Engineer: This site on a DUF2187 domain-containing protein from Paucilactobacillus mixes greasy side chains with charges and exposed backbone. How does a binder cover the first without stranding the polar groups away from water?

The target is: MNNGNDNEEEVEEKFKIGDTLTCKKFGSLEHDFTGEIEKVYENSVLVNITEFDDEDQMAVSELNKRAIVRKSEIEIIE

The starting minibinder, of 86 residues, is: MSEKEKEKEIEEMAKEVARKLGMSIELQVEQPFKATDDPKERLEIAAELAGGSKAMYYALRMNIARKAGDLKEALRYGRKAIKLLQ

Predicted complex (target, then binder):
């Protein structure tokens, strides 16, 4: 499927669905966590939380293992 | 209604919503603001986080409006959330 829309190149090495990320702790999450990208917005990504500290178990369950993380605060692990 | 009165009612509603929706609402209300400065994106995030729950959506919209300083909108959504939660 082609849209015929060519983009600037320097910014394409970014967030792809399925990529694994190290995400900084968020709110009541006391520890950083690992997530896998499910959806990409303009300035953020939705990740499925795949690894987290046991102390955050209840918080992660309350988030349904999903977090929205700002792109500028993400470190991609691949 | 004065700004002080609006803030008091919003605070009371936020406490009641947090008690009824539990830890998930407290964790969810910060995500739109930590994720982006774009107001439209914040609303997209709120809808996604709510996952079809109207009460959760209204609670998230109340907190988005509250943090943006829009107390009228925060009151409107807070009252909608409370009505659904009884």
């Amino acid at each position: 499927m082609n849209n015929g829309n060519d983009n600037e190149e320097e910014v394409e090495e970014k967030f792809k669905i399925g990529d694994t990320l190290t995400c900084k702790k968020f709110g009541s999450l006391e520890h950083d966590f690992t997530g896998e990208i499910e959806k990409v917005y303009e300035n953020s990504v939705l990740v499925n939380i795949t690894e987290f500290d046991d102390e955050d178990q209840m918080a992660v369950s309350e988030l349904n293992k999903r977090a929205i993380v700002r792109k500028s605060e993400i470190e991609i692990i691949e | 209604m004065s700004e002080k009165e609006k803030e008091k009612e919003i605070e009371e509603m936020a406490k009641e919503v947090a008690r009824k929706l539990g830890m998930s609402i407290e964790l969810q209300v910060e995500q739109p603001f930590k994720a982006t400065d774009d107001p439209k994106e914040r609303l997209e995030i709120a809808a996604e986080l709510a996952g079809g729950s109207k009460a959760m959506y209204y609670a998230l919209r109340m907190n988005i409006a509250r943090k943006a300083g829009d107390l009228k909108e925060a009151l409107r959504y807070g009252r909608k959330a409370i009505k659904l939660l009884q």

Analyst: It needs both shape fit and polar partners. None of these binders has been made or tested, so all structures and outcomes are computed.

Engineer: What would you expect V17L/P32M, in binder helices 1 and 2, to do to binding?

Analyst: Probably strengthen it, making this variant the running best. L17 has no steady target contact and M32 only grazes target I68. Binder E44 gains packing on target Y41 while contacts with target A59 and E62 are lost, so the cause is unclear.

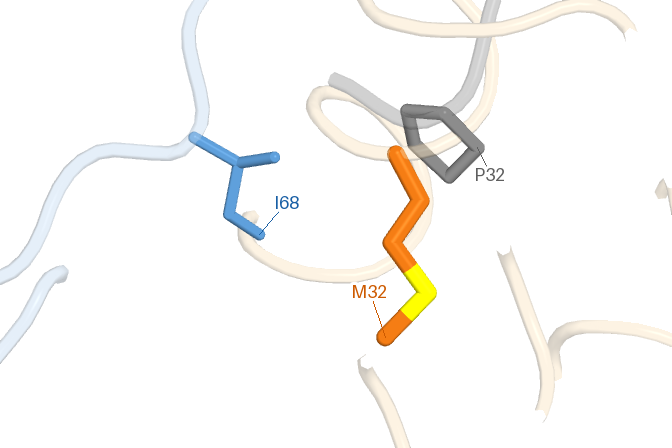
P32M beside target I68, with the old side chain gray, the new one orange and target residues blue. The close-ups each come from a single predicted structure, whose polar contacts are dashed; the text counts only contacts that most of the models share.

Engineer: Is binding gained or reduced with L27Q/E41H, in helices 2 and 3?

Analyst: Greatly reduced, in the prediction, with no reliable placement of the binder. L27 rests on target S28 and L63, while E41 hydrogen-bonds to the backbone and side chains of target N43 and S44. Histidine probably cannot reproduce that network, though either edit could be responsible.

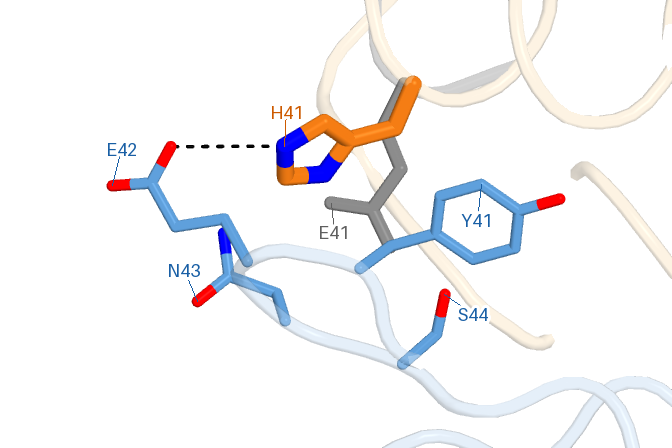
E41H with target Y41, E42, N43 and S44.

Engineer: How does A35L/T36W, where helix 2 meets a loop, affect the favorability of binding?

Analyst: It is predicted to fall sharply, leaving the docking uncertain. A35 nestles against target F26, I68 and V69, and T36 brushes target N43 and R70. Larger side chains may not fit.

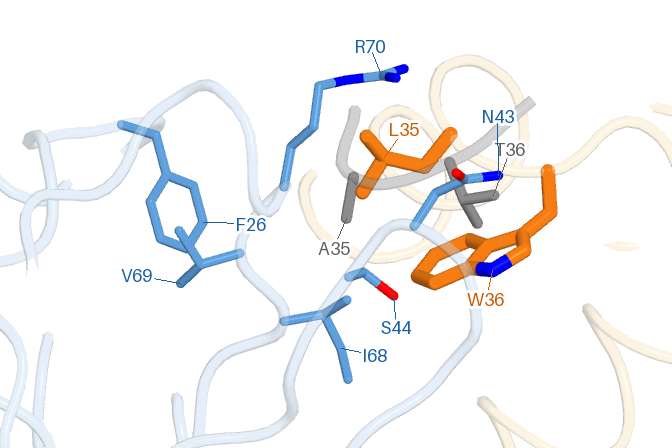
A35L/T36W with target F26, N43, I68, V69 and R70.

Engineer: Keep, cut or indifferent on I25P/Q28R, in helix 2?

Analyst: Indifferent; predicted binding is flat, so the running best stays. Position 25 remains off the interface. Q28 has only glancing contacts, whereas R28 hydrogen-bonds to the backbone of target L63 and R66, without net benefit to the pair.

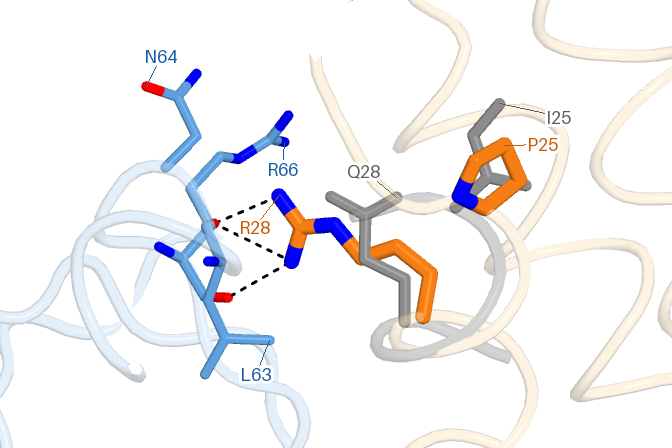
I25P/Q28R with target L63, N64 and R66.

Engineer: What should L27V in helix 2, with D38K in the loop, do to binding?

Analyst: Probably nothing, and neither is retained. K38 turns a repulsion from target E42 into a salt bridge. However, the shorter V27 scarcely reaches target S28 and L63, and binder E41 loses a hydrogen bond to target N43. These effects may cancel.

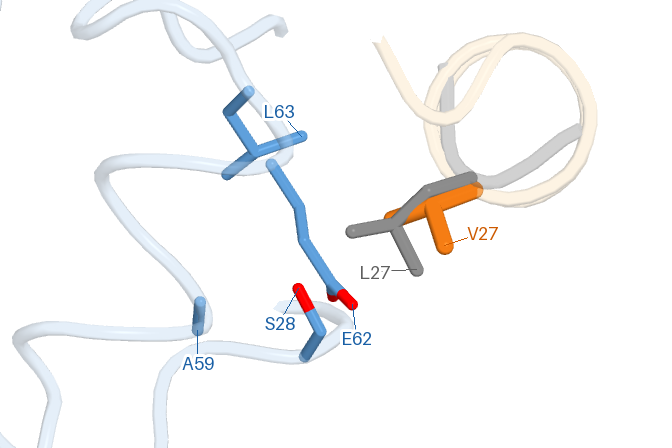
L27V with target S28, A59, E62 and L63.

Engineer: Is binding gained or reduced with K34Y/E41Y, in helices 2 and 3?

Analyst: Modelled binding is much reduced, and no dependable complex emerges. K34 lies against target F26, and its backbone hydrogen-bonds to target R70. Tyrosine might preserve that bond, but seems a poor substitute for the compact E41 carboxylate.

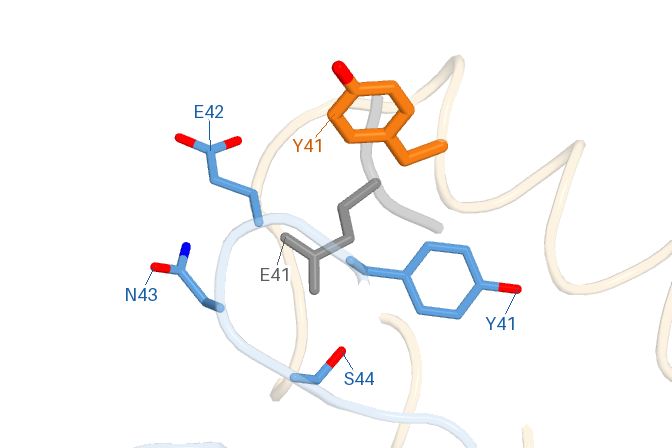
E41Y with target Y41, E42, N43 and S44.

Engineer: How does favorability respond to E41R/I45L, in helix 3?

Analyst: Computed favorability drops steeply, with no trustworthy pose. Arginine puts a positive hydrogen-bond donor where glutamate offers acceptors. Leucine may also disturb the fit of I45 against target Y41 and I68.

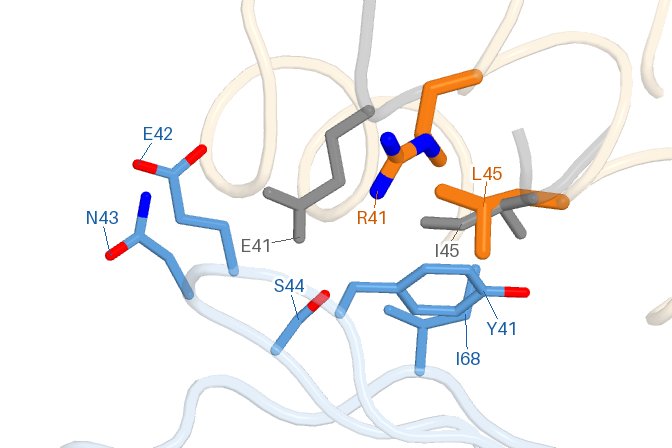
E41R/I45L with target Y41, N43, S44 and I68.

Engineer: Your call on F33M/I45E, in helices 2 and 3?

Analyst: Cut; expected binding is far worse. Position 33 loses a marginal touch on target R70, and binder E44 leaves target Y41. E45 still meets target Y41 and I68 and adds a hydrogen bond to target S44, but burying its charge probably costs more than that repays.

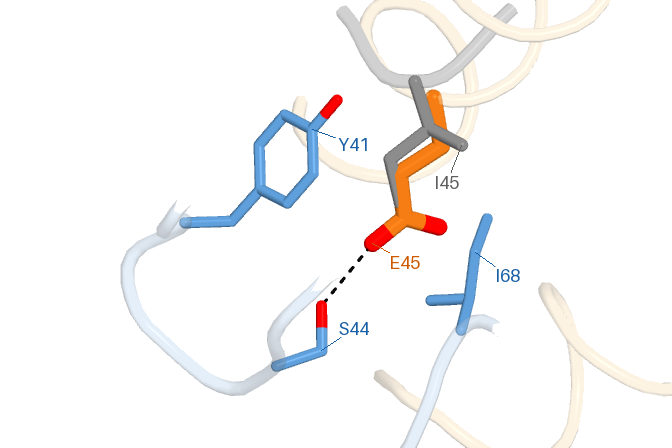
I45E with target Y41, S44 and I68.

Engineer: What do you expect from Q31V/A35Y, in helix 2?

Analyst: Probably much weaker binding, with the placement unresolved. Valine cannot make the Q31 side chain's hydrogen bond to the backbone of target I68, and tyrosine likely overfills the space around A35.

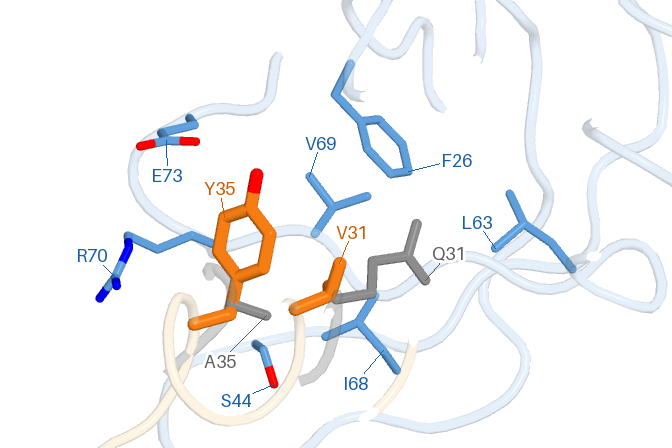
Q31V/A35Y with target F26, L63, I68 and V69.

Engineer: Gained or reduced with Q28I/E48D, in helices 2 and 3?

Analyst: Neither; predicted binding is about unchanged, so both are left behind. I28 settles against target R66 and I68. Shortening E48 trades a salt bridge with target R66 for one with target K39 and adds a hydrogen bond to target Y41, apparently an even exchange overall.

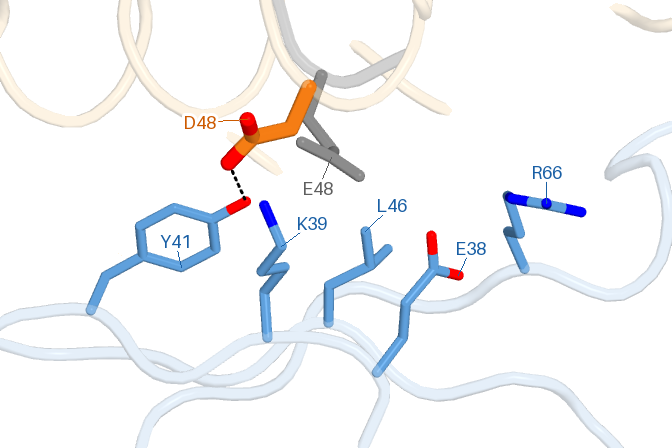
E48D with target E38, K39, Y41 and R66.

Engineer: How is favorability affected by M32Q/A35E, in helix 2?

Analyst: It goes far down in the prediction, and the binder finds no convincing position. M32 only skims target I68, so the likelier problem is a larger, charged residue 35 against nonpolar target F26, I68 and V69.

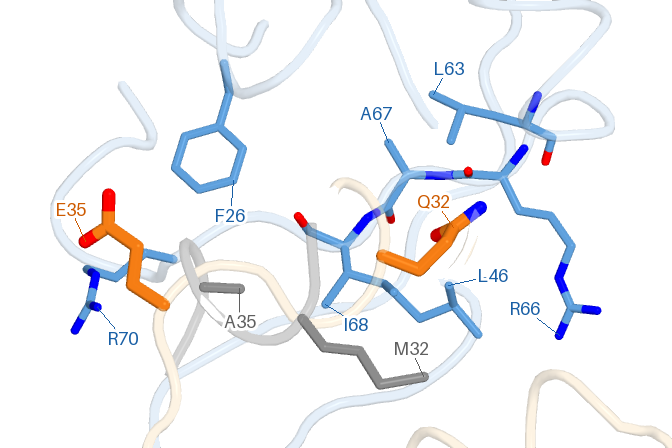
M32Q/A35E laid onto the earlier design's pose, with target F26, L63, I68 and R70.

Engineer: Keep, cut or indifferent on I25V/Q31M, in helix 2?

Analyst: Keep; predicted binding improves, giving a new running best. M31 gives up the hydrogen bond to target I68 but lies against target F26, G27 and L63. Binder M23 gains packing on target L63 and N64, and binder S24 a backbone hydrogen bond with target E62. V25 makes no steady contact, though its contribution cannot be separated.

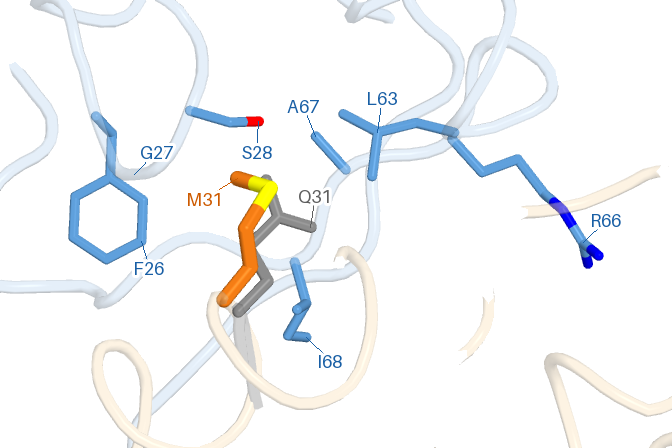
Q31M with target F26, G27, L63 and I68.

Engineer: What would M31N/M56P, in helices 2 and 4, do to binding?

Analyst: Probably nothing, so the running best stands. N31 replaces methionine's packing with hydrogen bonds to the backbone and side chain of target S28, while binder M23 loses its packing. Position 56 stays outside the interface.

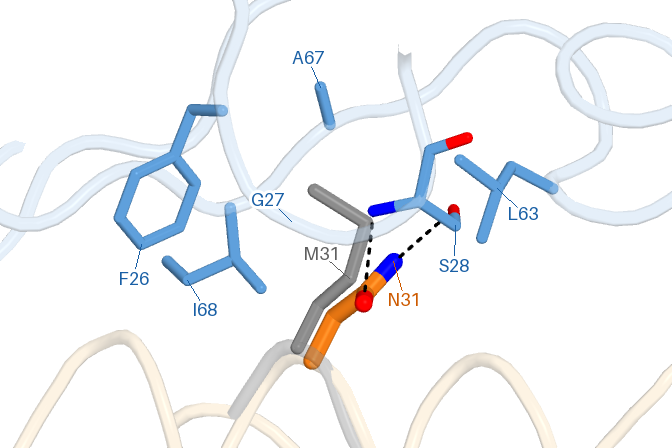
M31N with target F26, G27, S28 and L63.

Engineer: Is binding gained or reduced with M31N/L60F, in the same helices?

Analyst: Gained, by prediction, and this becomes the running best. N31 again bonds to target S28, and binder L49 now meets target L46, while F60 has no steady target contact. Since M31N is shared with the previous variant, the difference points to helix 4. Phenylalanine may help indirectly, or proline may mask a benefit of N31 by straining the helix.

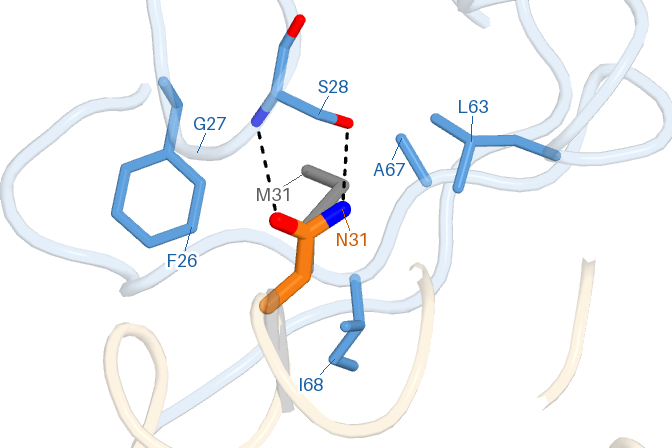
M31N with target F26, S28, A67 and I68.

Engineer: How does A35Y/D37S, in helix 2 and the loop, affect favorability?

Analyst: It is computed to fall heavily, with no credible docking. Serine cannot keep the D37 salt bridge to target R70, and tyrosine may again crowd the patch that A35 fits.

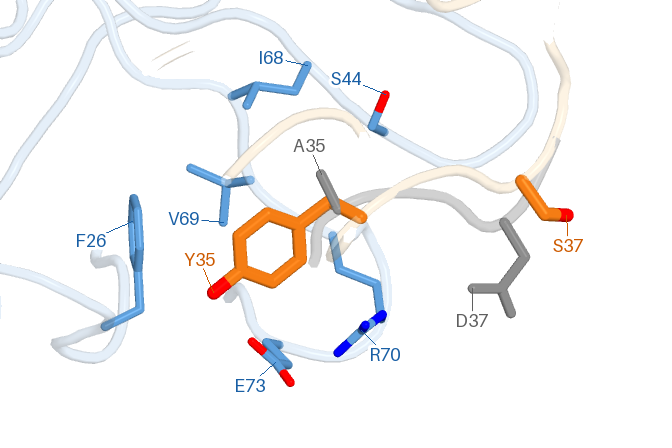
A35Y/D37S with target F26, I68, V69 and R70.

Engineer: Your call on E41R/E44K, in helix 3?

Analyst: Cut; modelled binding worsens greatly and the pose is uncertain. Positive charge might seem suited to nearby target E42, but the E41 hydrogen bonds probably matter more. Replacing E44 also risks its packing on target Y41.

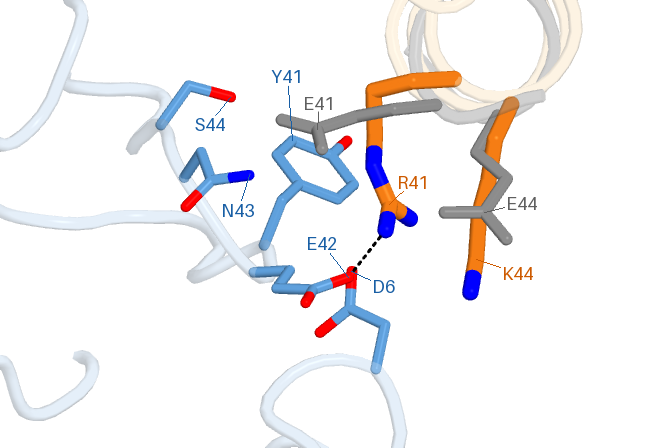
E41R/E44K with target Y41, E42, N43 and S44.

Engineer: What do you expect from T36N/I45N, in the loop and helix 3?

Analyst: Probably weaker binding, so neither is kept. N36 sits more firmly against target N43, but N45 retains target I68 while losing target Y41, and binder E48 loses its bridge to target R66. As with I45E, a polar side chain seems ill suited here.

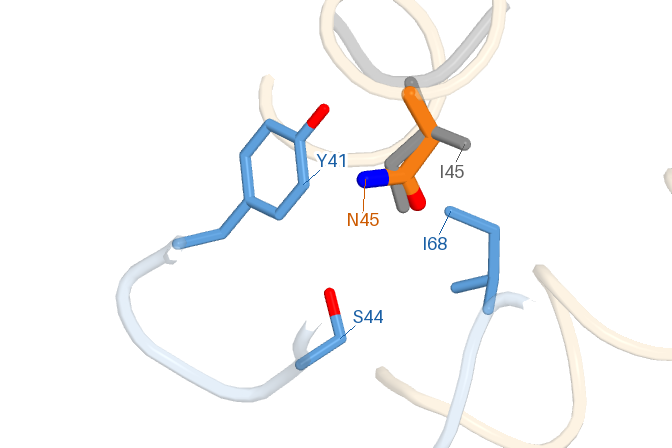
I45N with target Y41, S44 and I68.

Engineer: Which design is best overall?

Analyst: The one carrying V17L/I25V/Q31N/P32M/L60F. It is predicted to bind far better than the start, with a confidently modelled interface.

Its sequence is: MSEKEKEKEIEEMAKELARKLGMSVELQVENMFKATDDPKERLEIAAELAGGSKAMYYAFRMNIARKAGDLKEALRYGRKAIKLLQ

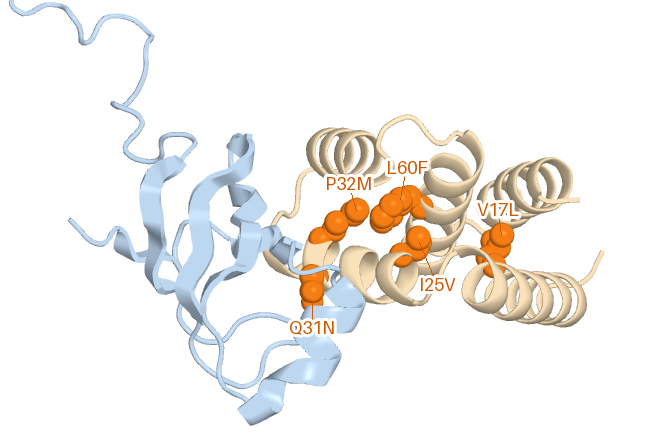
The final complex, target pale blue and binder pale orange, with side chains that differ from the start as orange spheres.

Engineer: What does this target want from a binder?

Analyst: Edits come in pairs, so individual roles are inferred. The predictions favor a small A35 against target F26, I68 and V69, an E41 carboxylate bonded to target N43 and S44, and a hydrophobic I45 on target Y41 and I68. Around that core, binder D37 pairs with target R70, and an acid at 48 with target K39 or R66. Binder position 31 can use methionine for packing or asparagine for hydrogen bonds to target S28, while 28 and 38 appear tolerant. The predictions disfavor bulk or charge at 35, aromatic or basic replacements at 41, and polar side chains at 45.